Our target is an EF-hand domain-containing protein from aphid secondary symbionts, possibly just one domain of it: MIVIIYHLNAKNNINKLKGHNLSYNENTRQVIIDGCFVLTSFRQESLNCSLFQYLNKNRDRKLSYDELNDAVFKGRHVELNKVVDAMGFRGDLKRILFSFDTNSITFHPEKLNQVNNLIRLN

Our starting binder is a nanobody of 120 residues: QVQLVESGGGLVQPGGSLRLSCAASGFPFSSYEMSWVRQAPGEGFEWVSSISRNGETYDGDSAKGRFTTSRDDAKNTLYLQMSNLQPEDTGVYYCATSIGGGRGRYLFSWGQGTQVTVSS

Computed backbone of the complex, before any changes:
């Protein structure tokens, strides 16, 4: 595969026209970027699958550990920062999609549309 | 904020070797996949290689058999060992934060690059 990358110096506006989105396919349990890049897949009936579904249903709202425990964890001990990595949200994508404070998490996938320095290699 | 600084470029003769370094700061380096890309004068960018959080490497066609990518998480440093360099390897080499999958890879941040020139 030949890979083409654009340099983002004085032409940052070119990449600003390439909005990015995150979607979830419930049939395949896949999180997909821009309709074609599979970021991660969840096992059926797993904690990670249940957690993502809850986060995705409650976008942009700060979710406390207590709420997540009642809805998803059901008494299992979960470290919010680590579980996001285990779900497959890693590197810069974790920083873009999630915010953490002392004992809560917010999932804000719409912020991916605001990233103007993201380049996709095909 | 993410900062990446490439170094180790220079002028070499065909068949020569260079070791590039990328000093990283402002993010948890050990949790990131990292990539090397390059740009020849007047051309587009070319993916060279990537290395996952656990040290697995993925090589582009130009790198296979000649370049070795490594990381030192204790020093927050990415390396590219290049051997048997040829004039077509001439260009600016960038290190980048990236996320890869089966159908390509996204680049998020990159440095200013280091020049590699292969000429007799």
């Amino acid at each position: 595969m030949i890979v083409i990358i654009y340099h983002l110096n004085a032409k940052n506006n070119i990449n600003k026209l390439k909005g990015h989105n995150l979607s979830y396919n419930e049939n395949t349990r896949q999180v997909i970027i821009d309709g074609c890049f599979v970021l991660t897949s969840f096992r059926q009936e797993s904690l990670n699958c249940s957690l993502f579904q809850y986060l995705n249903k409650n976008r942009d709202r700060k979710l406390s550990y207590d709420e997540l425990n009642d809805a998803v964890f059901k008494g299992r001990h979960v470290e919010l920062n680590k579980v996001v990595d285990a779900m497959g949200f890693r590197g810069d994508l974790k920083r873009i999609l999630f915010s953490f404070d002392t004992n809560s998490i917010t999932f804000h996938p719409e912020k991916l549309n605001q990233v103007n320095n993201l380049i996709r290699l095909n | 904020q993410v900062q990446l600084v490439e170094s180790g470029g220079g002028l070499v003769q065909p068949g020569g070797s260079l070791r590039l370094s990328c000093a990283a700061s402002g993010f948890p380096f050990s949790s990131y996949e990292m990539s090397w890309v390059r740009q020849a004068p007047g051309e587009g960018f070319e993916w060279v290689s990537s290395i996952s959080r656990n040290g697995e490497t993925y090589d582009g066609d130009s790198a296979k058999g000649r370049f070795t990518t490594s990381r030192d998480d204790a020093k927050n440093t990415l390396y590219l060992q290049m051997s048997n360099l040829q004039p077509e390897d001439t260009g600016v080499y960038y290190c980048a934060t990236s996320i890869g999958g089966g159908r390509g890879r996204y680049l998020f941040s990159w440095g200013q690059g280091t020049q590699v020139t292969v000429s007799s």

Numbering runs sequentially along each chain, without an antibody scheme. Every structure here is predicted, and every verdict on binding is computed from those structures, not measured.

The site combines a helical surface, including target D92, L93 and I96, with strand residues such as F37, I119 and L121, and a loop carrying R90. The binder's CDR3 makes most of the starting contacts. We compare each variant with the template, the best design so far.

## Variant 1

F27E+Y106K first: predicted binding goes down. Binder F27 only grazes target R95, but Y106 rests against I33, F37, L118 and R120 and hydrogen-bonds to D34. The variant has no reliable placement. Lysine may be unwelcome among hydrophobic side chains and beside an arginine, though F27E could also contribute.

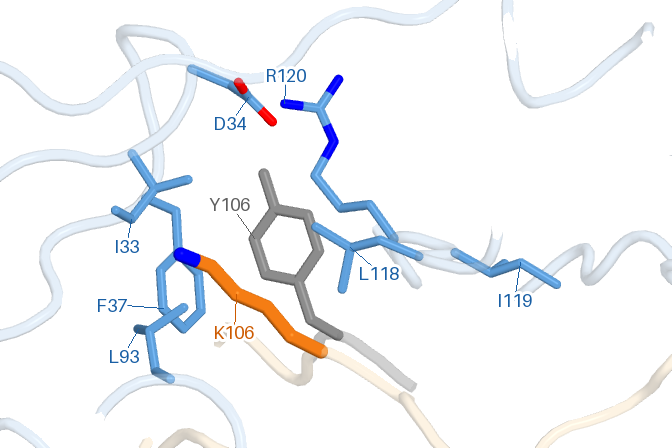
Y106K overlaid on the earlier pose near target I33, D34 and F37, with the old side chain gray, the new orange and target residues blue. Only one of the repeated predictions is pictured each time, with dashes for its possible hydrogen bonds; some don't hold up in repeat predictions, and the text doesn't count them.

## Variant 2

In the R103T+Y106L+S109E variant, predicted recognition of the target is far better. Binder L106 keeps the tyrosine's four packing partners without the bond to D34, suggesting that hydrophobic contact is what counts there. T103 brushes target C36, F37, L121 and N122, where arginine brushed only N122. Position 109, previously without steady contact, hydrogen-bonds to N117, despite sitting near the like charge of D92. Binder R53 also trades contact with R90 for a salt bridge to D85. We cannot divide the credit, and all three replacements enter the template.

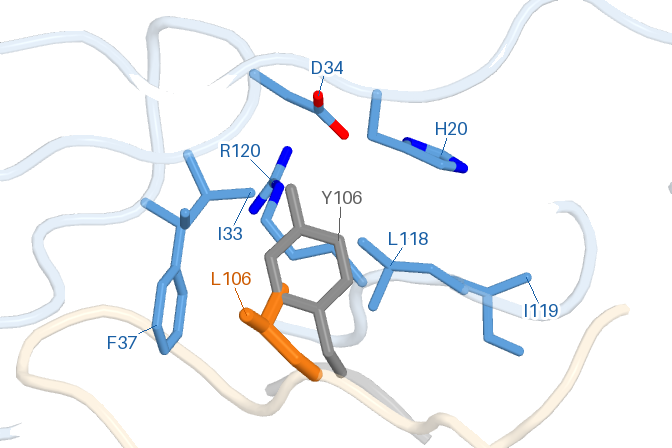
Y106L beside target I33, F37, L118 and R120.

## Variant 3

For P28K+Y32N+T103L, the modelled interface binds far worse. Binder P28 has no steady contact and T103 only light ones, while Y32 lies against target G91 and D92 and hydrogen-bonds to R95. No dependable pose emerges. Losing that broad ring is a plausible cause.

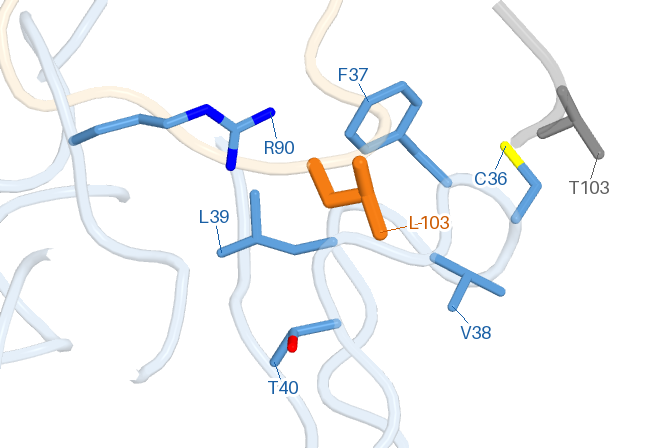
T103L overlaid on the earlier pose near target C36, F37 and V38.

## Variant 4

Following T103R+L106F, we expect the binder to hold the target much less tightly. Its placement becomes uncertain. Binder 103 regains its long, charged arginine, and a ring replaces the leucine against target I33, F37, L118 and R120. The starting design accommodates both arginine and an aromatic ring here, so size alone does not explain this.

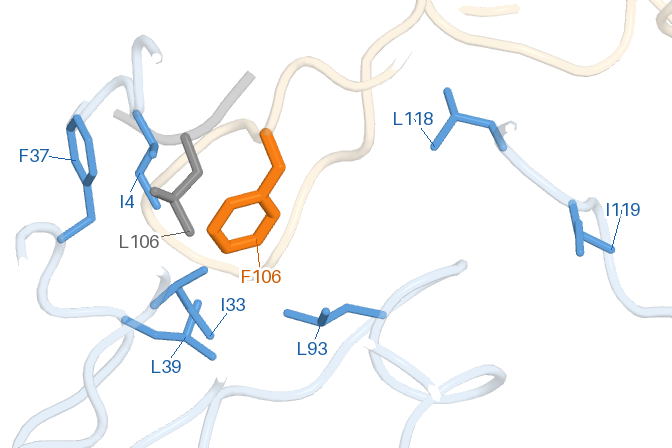
L106F among target I33, F37, L93 and L118.

## Variant 5

Seemingly, the predicted affinity of Y32L+E109L is far lower than the template's. Leucine cannot reproduce the hydrogen bond from binder Y32 to target R95, or that from E109 to N117. With no trustworthy pose, we can only infer that removing the like charge near D92 fails to compensate.

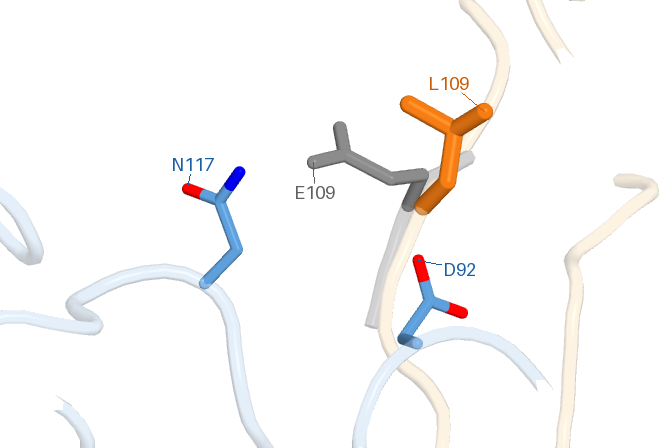
E109L overlaid on the earlier pose near target D92 and N117.

## Variant 6

In sum, G101S+F108W is a large predicted setback. Binder G101 just reaches target F37 and V38, while F108 nestles against D92, L93, I96 and L118. The new complex is poorly defined. Tryptophan may overfill that mostly hydrophobic patch, or serine may restrict a bend that glycine allows.

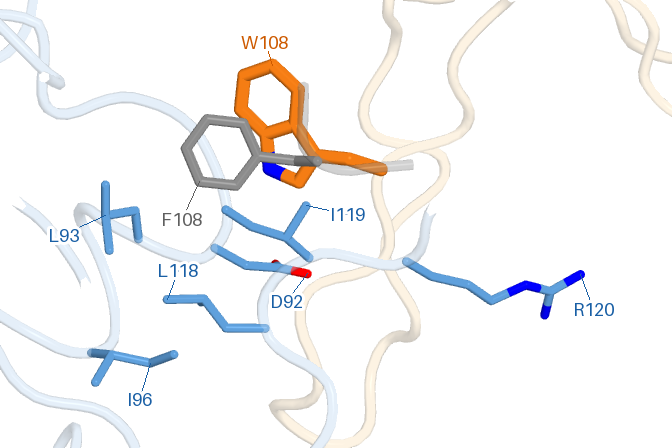
F108W against target D92, L93, I96 and L118.

## Variant 7

With I99T+G100E, predicted binding goes up. Binder T99 keeps isoleucine's contacts with target R90 and L93 and adds a hydrogen bond to R90's backbone, something its hydroxyl makes possible. E100 retains glycine's backbone bond to R90, with no salt bridge appearing.

Further along, binder G102 and T103 gain backbone hydrogen bonds with target L39 and V38, while L106 loses touch with I33. The loop appears to settle along the target's strand. Both replacements join the template.

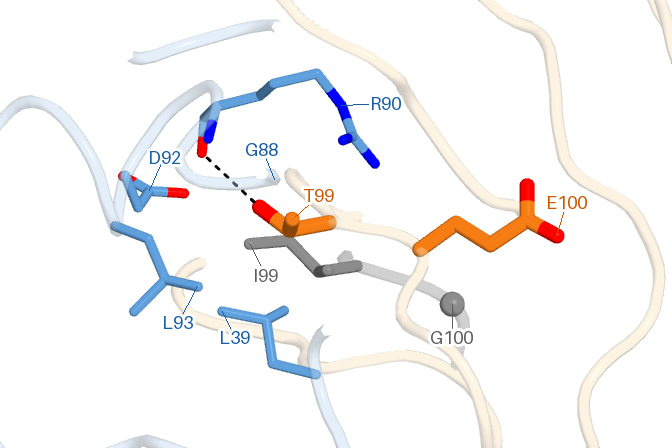
I99T+G100E near target L39, R90 and L93.

## Variant 8

In the Y32N+T103W variant, computed recognition is far poorer. Binder T103 now both touches and hydrogen-bonds to target V38, an arrangement that bulky tryptophan could disrupt. Asparagine again removes the Y32 ring from G91 and D92. The pose is too uncertain to separate these explanations.

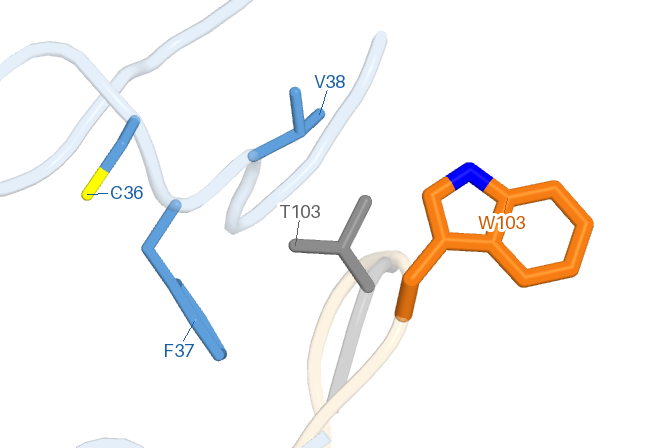
T103W overlaid on the earlier pose near target C36, F37 and V38.

## Variant 9

For E33D+F108I, the interface is predicted to bind far worse. These look like conservative replacements, yet no convincing pose survives. Binder E33 forms a salt bridge with target R90, and the shorter aspartate may not reach. Isoleucine may cover L93, I96 and L118 less fully than F108 does.

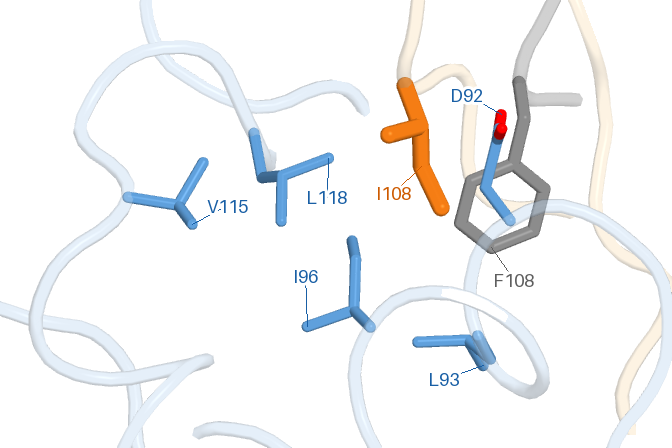
F108I near target L93, I96 and L118.

## Variant 10

Following E33Y+G102H, the binder is expected to grip much less tightly. Tyrosine removes the charge that pairs binder E33 with target R90. Histidine puts a ring where G102 bonds, backbone to backbone, with V38 and L39. Either could account for the unresolved pose.

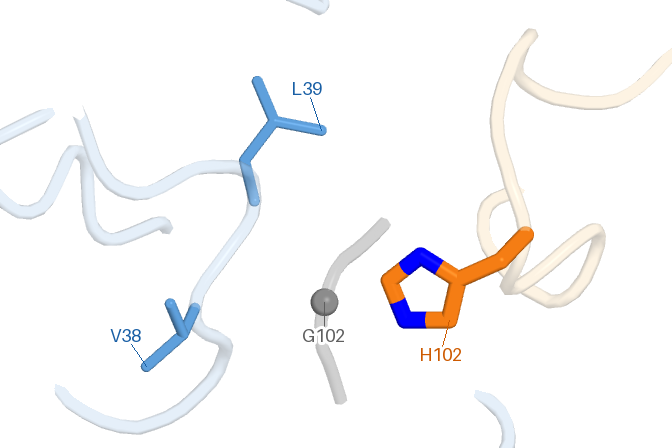
G102H overlaid on the earlier pose near target V38 and L39.

## Variant 11

The modelled affinity of R53K+L107P appears far lower. In the template, binder R53 bridges to target D85, while L107 touches L121 and pairs its backbone with I119. Now the binder sits differently, and neither new residue makes steady contact. Proline lacks the amide hydrogen used in strand pairing, making it the likelier culprit, since lysine at least preserves the charge.

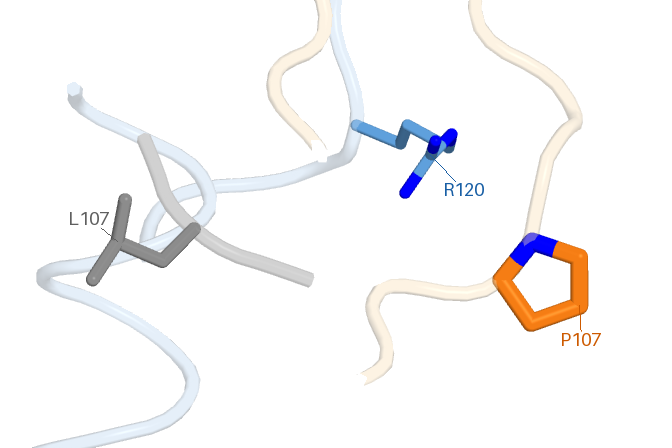
L107P near target R120, with the old binder laid onto the new pose.

## Variant 12

Overall, R53G+T103I+F108L is a major predicted setback. Glycine removes binder 53's salt bridge to target D85, isoleucine removes the hydroxyl at 103 beside V38, and leucine shrinks the side chain against L93, I96 and L118. Lacking a credible pose, we cannot rank these losses.

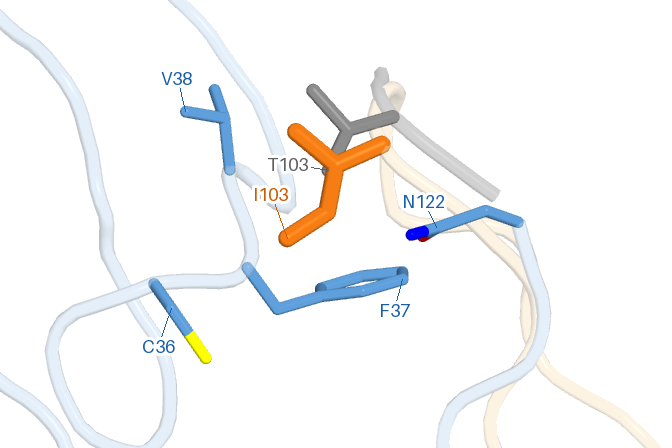
T103I overlaid on the earlier pose near target F37 and V38.

## Variant 13

With T97N+T99I, predicted binding drops sharply. Binder N97 still hydrogen-bonds to target D92. I99 still contacts R90 and L93, but loses threonine's bond to R90's backbone. New hydrogen bonds from binder Y32 to D92, and from F108 and E109 to N117, do not rescue it. This supports a role for the hydroxyl at 99, although the contacts hardly explain so large a fall, and T97N may share responsibility.

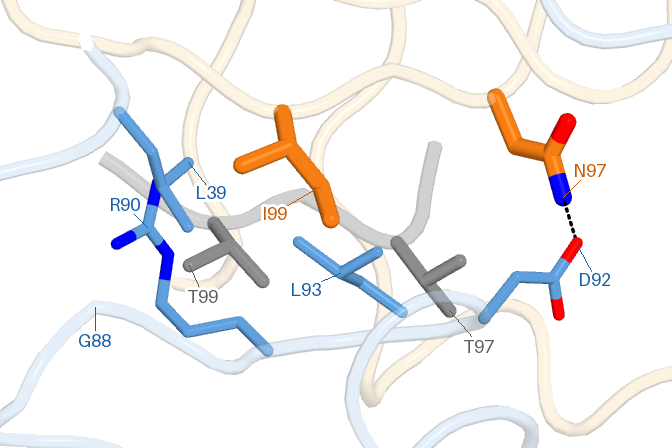
T97N+T99I near target R90, D92 and L93.

## Variant 14

In the Y32T+L106I variant, modelled recognition is much poorer. Threonine is too small to replace binder Y32's ring against target G91 and D92. Isoleucine branches closer to the backbone than L106 and may fit less well among F37, L93, L118 and R120. These remain inferences, since the pose is unreliable.

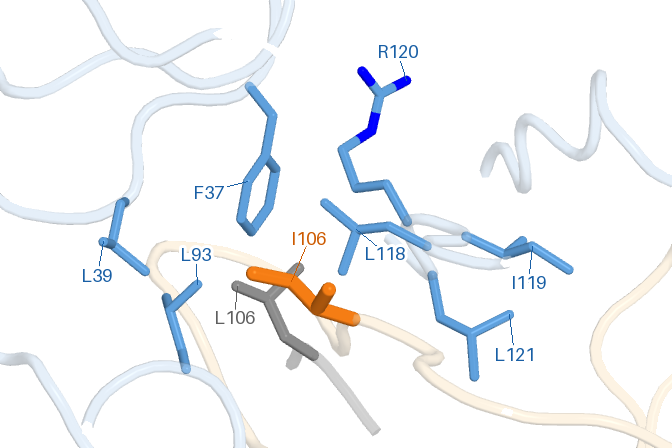
L106I among target F37, L93, L118 and R120.

## Variant 15

For G26Q+G102A, the predicted interface binds better. Binder 26, in CDR1, has no steady contact before or after. A102 keeps glycine's backbone bonds with target V38 and L39, and now also rests against V38. That added methyl is the likelier source of the gain, suggesting room for a small side chain, though perhaps not for histidine. Both replacements enter the template.

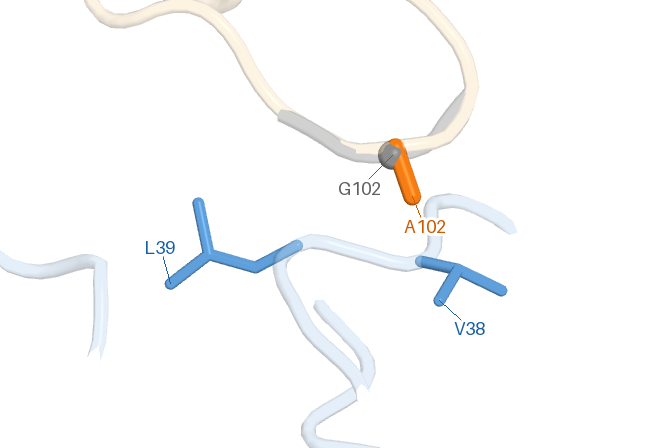
G102A beside target V38 and L39.

## Variant 16

Following Y32A+R53Y, we expect much weaker binding. Alanine strips away binder Y32's ring at target G91 and D92. Tyrosine at 53 removes a like charge near R90, but also the salt bridge to D85. No firm pose remains, and either loss could be responsible.

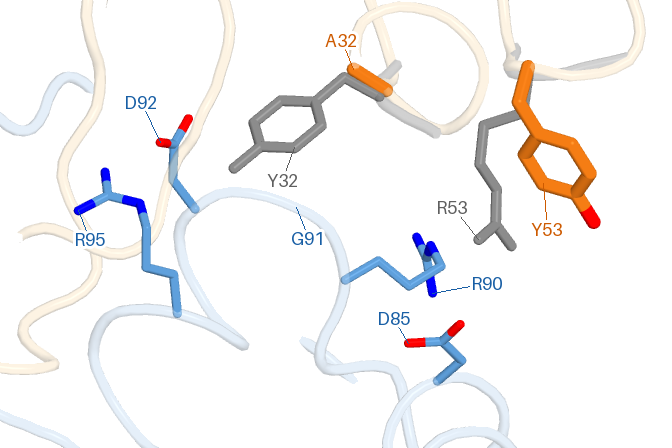
Y32A+R53Y overlaid on the earlier pose near target D85, R90, G91 and D92.

## What the target asks of a binder

The best design is variant 15, carrying G26Q+I99T+G100E+G102A+R103T+Y106L+S109E. Its interface is modelled with confidence, and its predicted binding is far better than at the start.

Here is its sequence: QVQLVESGGGLVQPGGSLRLSCAASQFPFSSYEMSWVRQAPGEGFEWVSSISRNGETYDGDSAKGRFTTSRDDAKNTLYLQMSNLQPEDTGVYYCATSTEGATGRLLFEWGQGTQVTVSS

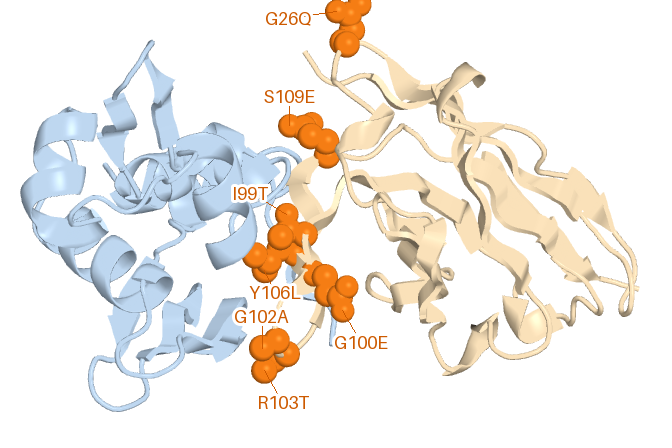
The final complex, with the target pale blue, the binder pale orange and side chains that differ from the start as orange spheres.

The predictions favor a CDR3 that pairs its backbone with the target's strands: binder 102 and 103 with V38 and L39, and 105 and 107 with L121 and I119. That seems to call for small side chains, alanine at 102 and threonine at 103, and no proline at 107. Between these strands and the helix, they favor binder L106 and F108 covering the hydrophobic surface of target F37, L93, I96 and L118.

Around that core, they favor binder T97 bonding to target D92, T99 bonding to R90's backbone, and the Y32 ring against G91 and D92. Salt bridges from binder E33 to R90 and from R53 to D85 complete the picture.

They argue against shrinking Y32, altering those charged partners, crowding 102 or 103, or exchanging L106 and F108 even for similar residues. Because replacements always come in groups, each preference remains an inference, strongest where different variants point the same way.